A phenylalanine in a short helix stands out on our target, a SpoVT-AbrB domain-containing protein from Halobacteria. Around it lie strand valines, two histidines and acidic loops. Our binder is a nanobody of 117 residues.

The target sequence: MASHGMDRRTISRRGQLTVPESLESDSIVTVDEPAVWGTHEDGTVAVLSRTRDVIDTHPELTVAGTSVPDATGTVAVPVPVFETVAGIEPRATVVFVSTQALRARGAVAVVSEQQFAGESKPVTSLARLEQVDGS

The starting nanobody: DVQLVESGGGVVQPGGSLRLSCVASGYISDFLLIGWYRQAPGKEREKVAHIGIYGGTYYADSAKGRFTISRDESKNTVYLQMNSLRPEDTAAYYCRAIDADSFTIYWGQGTLVTVSS

A model of the two together, with the target as the first chain:
Amino acid sequence: MASHGMDRRTISRRGQLTVPESLESDSIVTVDEPAVWGTHEDGTVAVLSRTRDVIDTHPELTVAGTSVPDATGTVAVPVPVFETVAGIEPRATVVFVSTQALRARGAVAVVSEQQFAGESKPVTSLARLEQVDGS
Amino acid sequence: DVQLVESGGGVVQPGGSLRLSCVASGYISDFLLIGWYRQAPGKEREKVAHIGIYGGTYYADSAKGRFTISRDESKNTVYLQMNSLRPEDTAAYYCRAIDADSFTIYWGQGTLVTVSS
């Protein structure tokens, strides 16, 4: 059962993103507290972190704004993320990339599904189920 | 430390093919992406293609339909298969990766591709 283990979410038309529950469990986001967005100089990677320190200690990253999650885990994606990060835009699907080291620092990478994830090898019926976004 | 070493460059006639390889060694974690940039004389370095951590691929417009990026199952080697080569593909080709843990950019030393009749 691996297909929905990859955390995917679709950004709404209004630029809002409901983050996976694991981000709260890992203390990357906290309801009603600011989380910090950074963008990577590559132009294809965003980073969401609990603190600004993660962004500031990596010379490849630039602070792009903050978001305050509501009770459902929904954040507004800052405009500089849309302007800078290829493939991240309203209605696009993003993937949350977590590693043990990133979790330890309270951070997660956010990248476009289109550019970073190959299509899973779905059976025909699974292709129709992917519209659910693994929520 | 991570080291990226390219190989497979050379001289080829227009319409020919080359396969570039990039071998990663040292610290072996996943990369958020790994791929290829090129720089022709007098031009700025430009992205050619990349493969992302979960297998998604990206190609610049100049590469679409002619170049194919792939990564071996060990994830230590990335290939760029270049077909239907043209003189404007003449450049130094550089492997580049972004470490998933540190966000550090690693560059290879480059391999030269010359397409000339």
């Amino acid at each position: 059962m691996a297909s929905h283990g990859m955390d995917r979410r679709t950004i709404s038309r209004r630029g809002q993103l409901t983050v996976p529950e694991s981000l709260e469990s890992d203390s990357i986001v906290t309801v009603d507290e600011p989380a910090v967005w950074g963008t990577h100089e590559d132009g294809t990677v965003a980073v969401l972190s609990r603190t600004r320190d993660v962004i500031d200690t990596h010379p490849e990253l630039t602070v792009a704004g903050t978001s305050v999650p509501d009770a459902t885990g929904t954040v507004a994606v800052p405009v500089p993320v849309f302007e800078t990060v290829a493939g991240i835009e309203p209605r696009a699907t993003v993937v949350f990339v977590s590693t043990q080291a990133l979790r330890a620092r309270g951070a997660v990478a956010v990248v476009s599904e289109q550019q970073f994830a190959g299509e899973s090898k779905p059976v025909t019926s699974l292709a129709r189920l992917e519209q659910v976004d693994g929520s | 430390d991570v080291q990226l070493v390219e190989s497979g460059g050379g001289v080829v006639q227009p319409g020919g093919s080359l396969r570039l390889s990039c071998v990663a060694s040292g610290y072996i974690s996943d990369f958020l992406l790994i791929g290829w940039y090129r720089q022709a004389p007098g031009k700025e370095r430009e992205k050619v293609a990349h493969i992302g951590i979960y297998g998604g691929t990206y190609y610049a417009d100049s590469a679409k339909g002619r170049f194919t990026i792939s990564r071996d199952e060990s994830k230590n080697t990335v290939y760029l298969q270049m077909n239907s080569l043209r003189p404007e593909d003449t450049a130094a080709y550089y492997c580049r990766a972004i470490d998933a843990d540190s966000f550090t950019i690693y560059w290879g030393q480059g391999t030269l591709v010359t397409v000339s009749s």

Numbering runs sequentially along each chain, without an antibody scheme. Nothing here is measured in a lab: every structure is computed, and every effect is judged from a model's assessment of the interface.

That phenylalanine is the target's F116, and the nanobody meets it with CDR1 and CDR2. CDR3 reaches toward the target's H40 and H58. Each variant is built on the best design so far and compared with it.

## F103L

In CDR3, the binder's F103 rests against the target's H40, V47, H58, L61 and L102, and its backbone hydrogen-bonds to H40. Would F103L hurt the binder's grip?

No, the predicted grip improves, and we keep the mutation. Leucine retains the backbone bond but packs only against H58 and L102. Elsewhere, the binder's L32 trades the target's A109 for F116, and the binder's H50 gains T44 and F116. Perhaps a smaller hydrophobic side chain lets the other loops settle better.

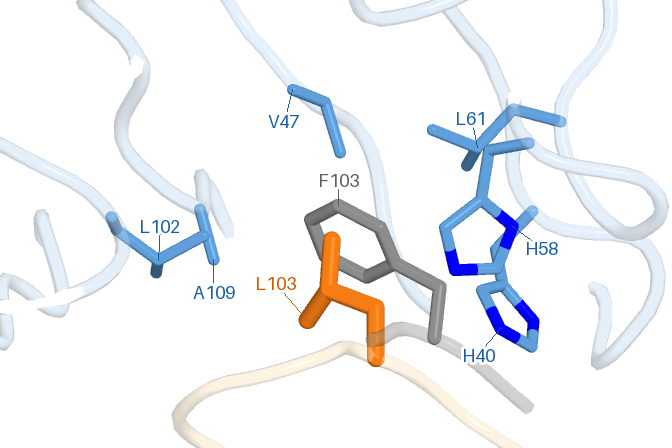
F103L near the target's H40, H58 and L102, with the old side chain gray, the new one orange and target residues blue. These views use one predicted model apiece and draw its polar contacts as dashes; a bond that most other predictions lack is treated as absent in the text.

## D101I

The binder's D101, in CDR3, hydrogen-bonds to the target's T99, touches A101 and makes a backbone hydrogen bond to R105. Does D101I make the association less stable?

Yes, the predicted association is far less stable. The model cannot place this variant reliably. Isoleucine has no side-chain oxygen to bond with T99, so we may have removed a polar anchor.

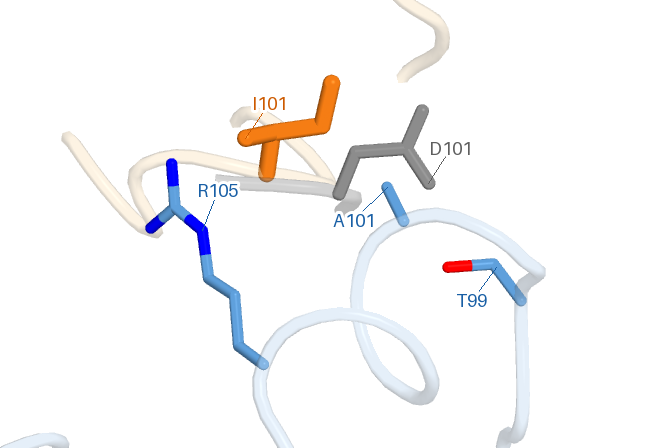
D101I with the target's T99, A101 and R105.

## S102K

Next door, the binder's S102 bonds through its backbone to the target's H58. What is the verdict on S102K?

Neutral for predicted binding, so serine stays. Lysine preserves the bond, although the binder's L103 stops packing against H58. A main-chain contact plausibly cares little which of these side chains is attached.

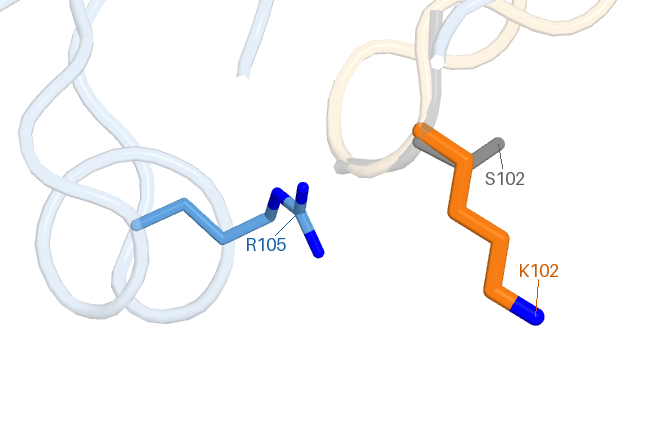
S102K with the target's R105.

## G56S

In CDR2, the binder's G56 makes a backbone-to-backbone hydrogen bond with the target's F116. Does G56S hurt binding?

Yes, predicted binding suffers badly. Serine touches the target's F116 and A117, but the bond disappears and the binder shifts, with its L32 and H50 both losing F116. Glycine may allow a close approach or a backbone shape that serine cannot match.

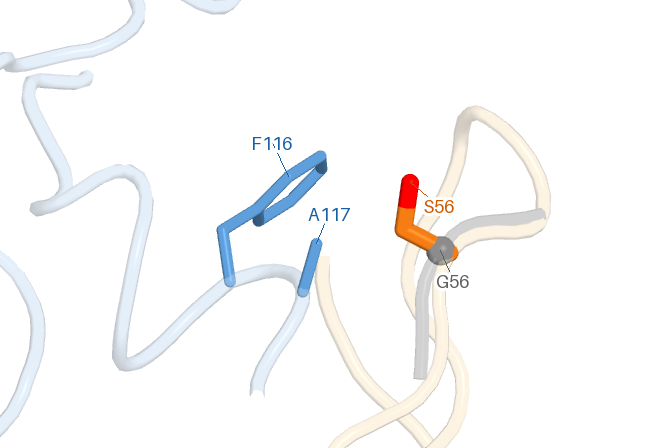
G56S by the target's F116 and A117, with the old binder laid onto the new pose.

## A100L/I105V

In CDR3, the binder's A100 only grazes the target's T99 and L102, while I105 lies against H40, E41 and E60. Is A100L/I105V an upgrade?

No, it is a predicted downgrade. Leucine reaches the target's T99, but valine keeps only E60. The binder's R96 gains a salt bridge to the target's E41, and its I53 loses V97. Lost packing may outweigh the gains, though we cannot tell which mutation is responsible.

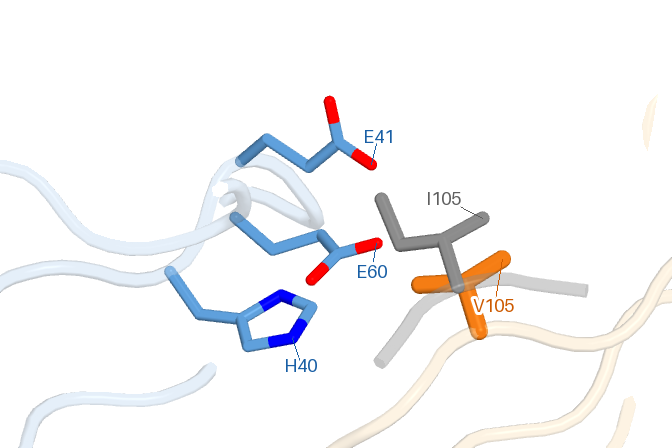
I105V with the target's H40, E41 and E60.

## G56R

Return to the binder's G56 and its backbone bond with the target's F116. Would a long, charged side chain, in G56R, hurt the grip?

Yes, the modelled grip is much weaker. Arginine leans on the target's F116 and A117 without the backbone bond, and the binder's K47 loses its salt bridge to D42. Since small, neutral serine also costs that bond, charge is unlikely to be the main cause.

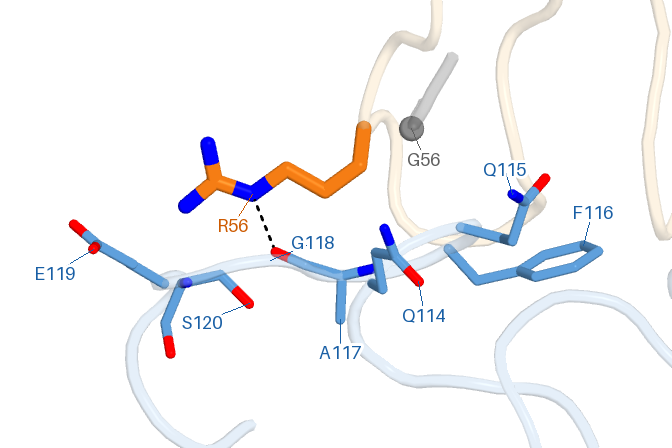
G56R beside the target's stretch from Q114 to S120.

## G56L

The target's F116, backbone partner of the binder's G56, offers a hydrophobic ring. Does G56L make the association less stable?

Yes, computed stability falls sharply. Leucine finds the target's M6, F116 and A117, but the backbone bond goes, the binder moves and its K47 lets go of D42. Hydrophobic contact apparently cannot replace the main-chain pairing.

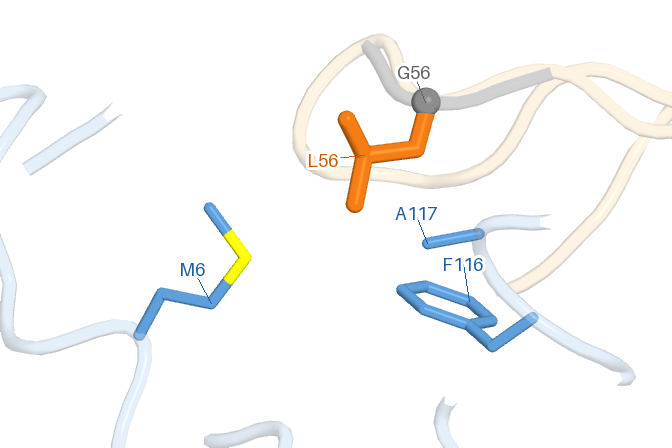
G56L among the target's M6, F116 and A117, with the old binder laid onto the new pose.

## G56T

Threonine puts a compact, branched side chain where the binder's G56 bonds to the target's F116. What is the verdict on G56T?

Strongly detrimental, the model predicts. Threonine also touches M6, F116 and A117 in a shifted pose, without glycine's bond. The binder's H50 now bonds to the F116 backbone, but its K47 loses the salt bridge. The shared problem seems to be having a side chain here at all.

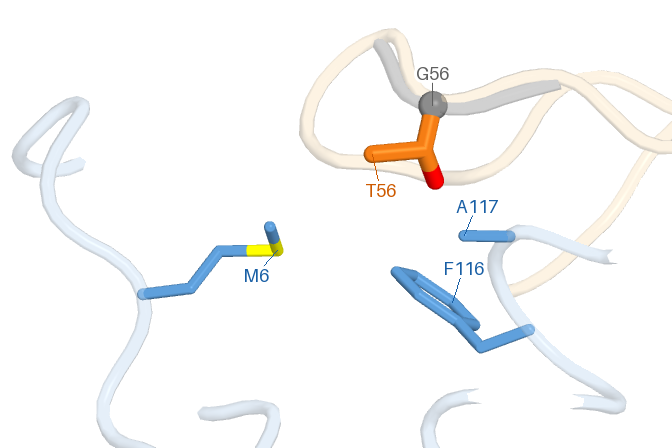
G56T among the target's M6, F116 and A117, with the old binder laid onto the new pose.

## G52I

Another CDR2 glycine, the binder's G52, just brushes the target's Q115 and F116. Does G52I hurt binding?

Yes, predicted binding weakens. Isoleucine packs against the target's V111 and F116, but the pose changes and the binder's L32 and L33 both lose F116. The added bulk probably displaces contacts that CDR1 already supplies.

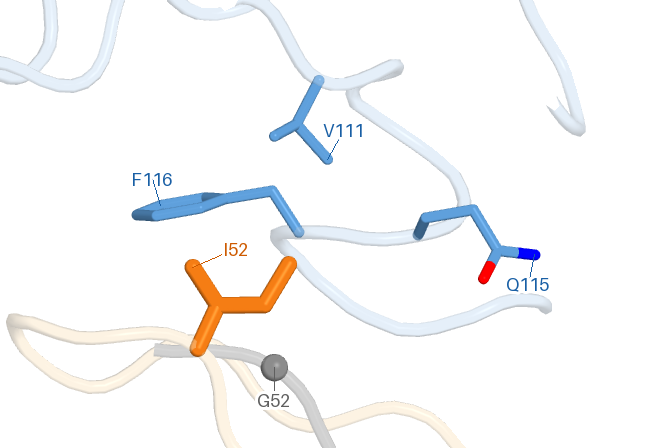
G52I with the target's V111, Q115 and F116.

## I105T

The binder's I105 is a hydrophobic CDR3 residue lying against the target's polar H40, E41 and E60. Is I105T an upgrade?

Yes, it is a predicted upgrade, and we carry it forward with F103L. Threonine gives up that packing and hydrogen-bonds to E60 through both side chain and backbone. The binder's K47 also gains a bond to the target's T44. A hydroxyl likely suits this acidic edge better than a hydrocarbon does.

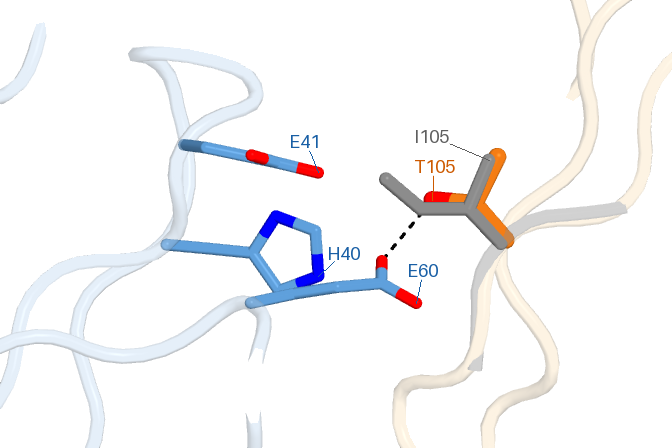
I105T with the target's H40, E41 and E60.

## R96Q/D99T

In CDR3, the binder's R96 packs against the target's D42 and forms a salt bridge with it, while the binder's D99 has no lasting target contact. Would R96Q/D99T hurt the grip?

No, the computed grip improves, and both mutations stay. Glutamine hydrogen-bonds to D42, and the new threonine still has no regular partner. The pose shifts, and the binder's K47 loses its bond to the target's T44. These contacts do not explain the gain, and neither mutation can take the credit alone.

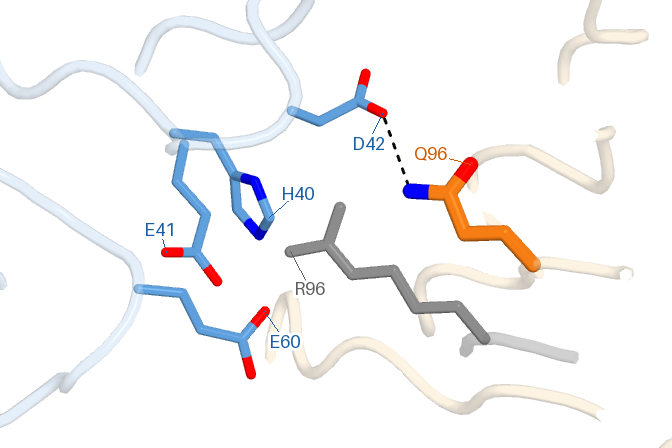
R96Q with the target's H40, E41, D42 and E60.

## G56Q/L103P

The binder's G56 bonds to the target's F116 backbone. Its L103 now makes backbone bonds to the target's H40 and H58 and touches L102. Does G56Q/L103P make the association less stable?

Yes, the prediction is far less stable, with no trustworthy pose. Glutamine adds a side chain where others have fared poorly, and proline removes a backbone hydrogen-bond donor. Either could be enough.

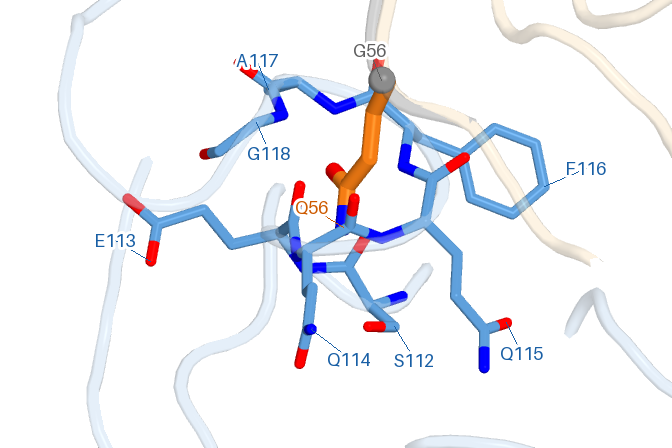
G56Q near the target's Q115, F116 and A117, with the variant laid onto the earlier design's pose.

## L33F/T57P

The binder's L33, in CDR1, touches the target's F116, and its T57, in CDR2, pairs backbone to backbone with Q115. What is the verdict on L33F/T57P?

Heavily detrimental to predicted binding. Phenylalanine reaches the target's V45, V111, Q115 and F116, while proline loses the Q115 bond and merely skims A117. The binder shifts, and its K47 loses D42. Crowding by the ring and broken backbone pairing are both plausible causes.

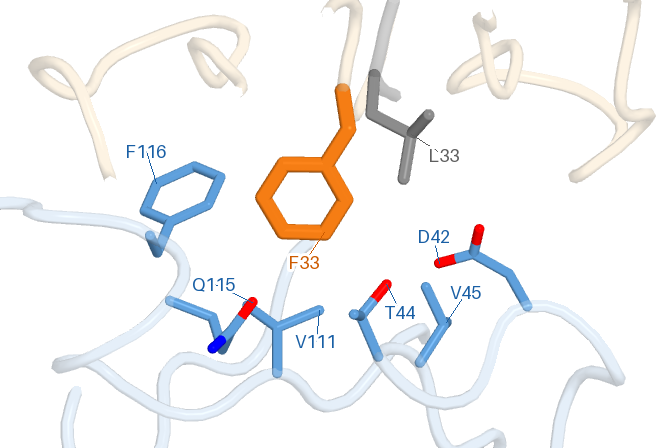
L33F with the target's V45, V111, Q115 and F116.

## I28T

The binder's I28, in CDR1, makes no persistent contact with the target. Does I28T hurt binding?

No, predicted binding is essentially unchanged, and isoleucine stays. Threonine finds no steady partner either, so this position probably lies outside the working interface.

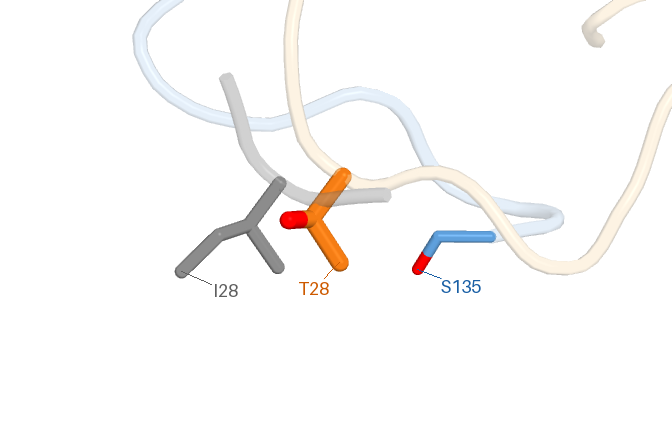
I28T with the target's S135.

## L103H

The binder's L103 packs against the target's L102 and bonds through its backbone to H40 and H58. Is L103H an upgrade?

No, it is a large predicted downgrade, and the model finds no dependable placement. Phenylalanine fits here in the starting design, so a ring alone is unlikely to be the problem. Histidine's polarity may be a poor match for this partly hydrophobic pocket.

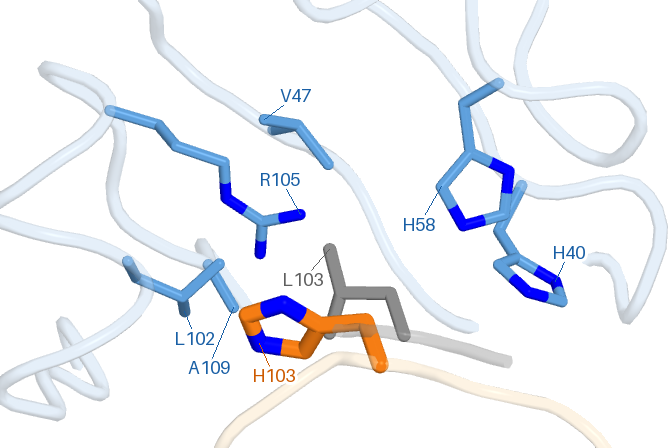
L103H near the target's H40, H58 and L102, with the variant laid onto the earlier design's pose.

## G52Q/Y58W

In CDR2, the binder's G52 lightly touches the target's Q115 and F116, and its Y58 rests on Q115. Would G52Q/Y58W hurt the grip?

Yes, the expected grip is far weaker. Glutamine contacts the target's V111 and Q115, and tryptophan contacts A86 and Q115. The binder shifts, and its L32 and L33 lose F116, just as with G52I. That echo suggests crowding at position 52, although tryptophan may contribute.

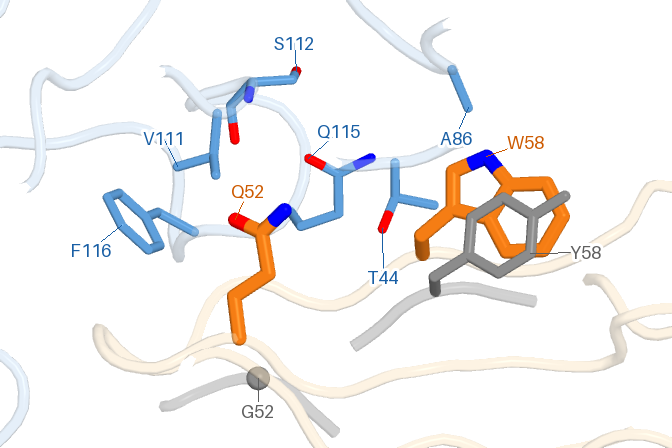
G52Q/Y58W with the target's A86, V111, Q115 and F116.

## D30Y/L32F

In CDR1, the binder's D30 forms a salt bridge with the target's R128, and L32 sits against V45, V97 and F116. Does D30Y/L32F make the association less stable?

Yes, modelled stability drops steeply. Phenylalanine keeps leucine's partners and adds the target's A109 and V111, but tyrosine makes no stable contact. The lost salt bridge or an overfilled hydrophobic patch could be responsible, and this pair cannot separate them.

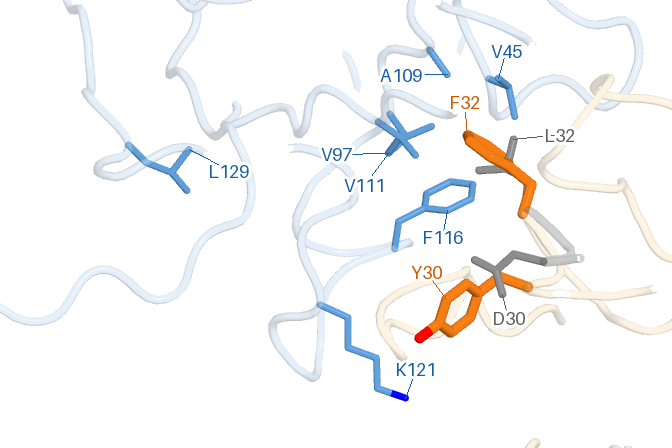
D30Y/L32F with the target's V45, V97, A109, V111 and F116.

## What this target wants

The best design overall carries R96Q/D99T/F103L/I105T, all in CDR3. Its predicted binding is far better than that of the start, and the model is confident in its interface.

The final nanobody: DVQLVESGGGVVQPGGSLRLSCVASGYISDFLLIGWYRQAPGKEREKVAHIGIYGGTYYADSAKGRFTISRDESKNTVYLQMNSLRPEDTAAYYCQAITADSLTTYWGQGTLVTVSS

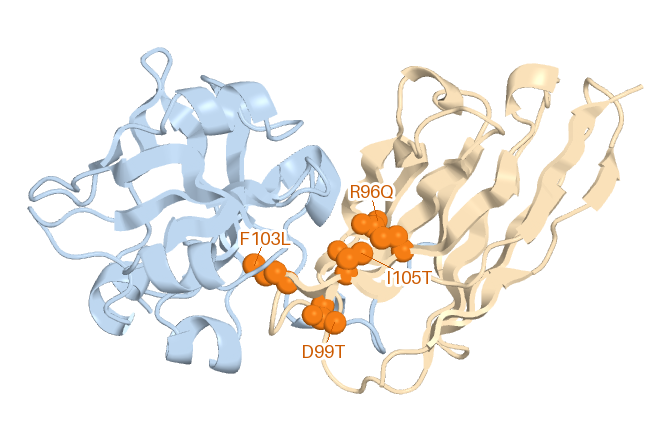
The final complex, with the target pale blue, the binder pale orange and the side chains that differ from the start as orange spheres.

So what do the predictions favor? Around the target's F116 and Q115, they favor close backbone pairing by binder residues 54 to 57, with glycine at 56 and room left by glycine at 52. The binder's L32, L33, I53 and Y54 cover the hydrophobic surface formed by F116 and the nearby valines.

At the target's H40, H58 and L102, they favor leucine at binder position 103, with its backbone free to bond. The polar rim suits polar partners: the binder's T105 for the target's E60, and its D101 for the target's T99. The best design also holds the target's D42 with Y37, K47 and Q96, and R128 with D30, though no variant isolates those contributions.

The predictions argue against side chains at binder position 56, bulk at 52, isoleucine at 101 and histidine at 103. They also suggest caution with prolines at backbone contacts and larger rings in CDR1, both tried only in pairs. On this target, extra packing is seldom predicted to pay when it costs an existing hydrogen bond or salt bridge.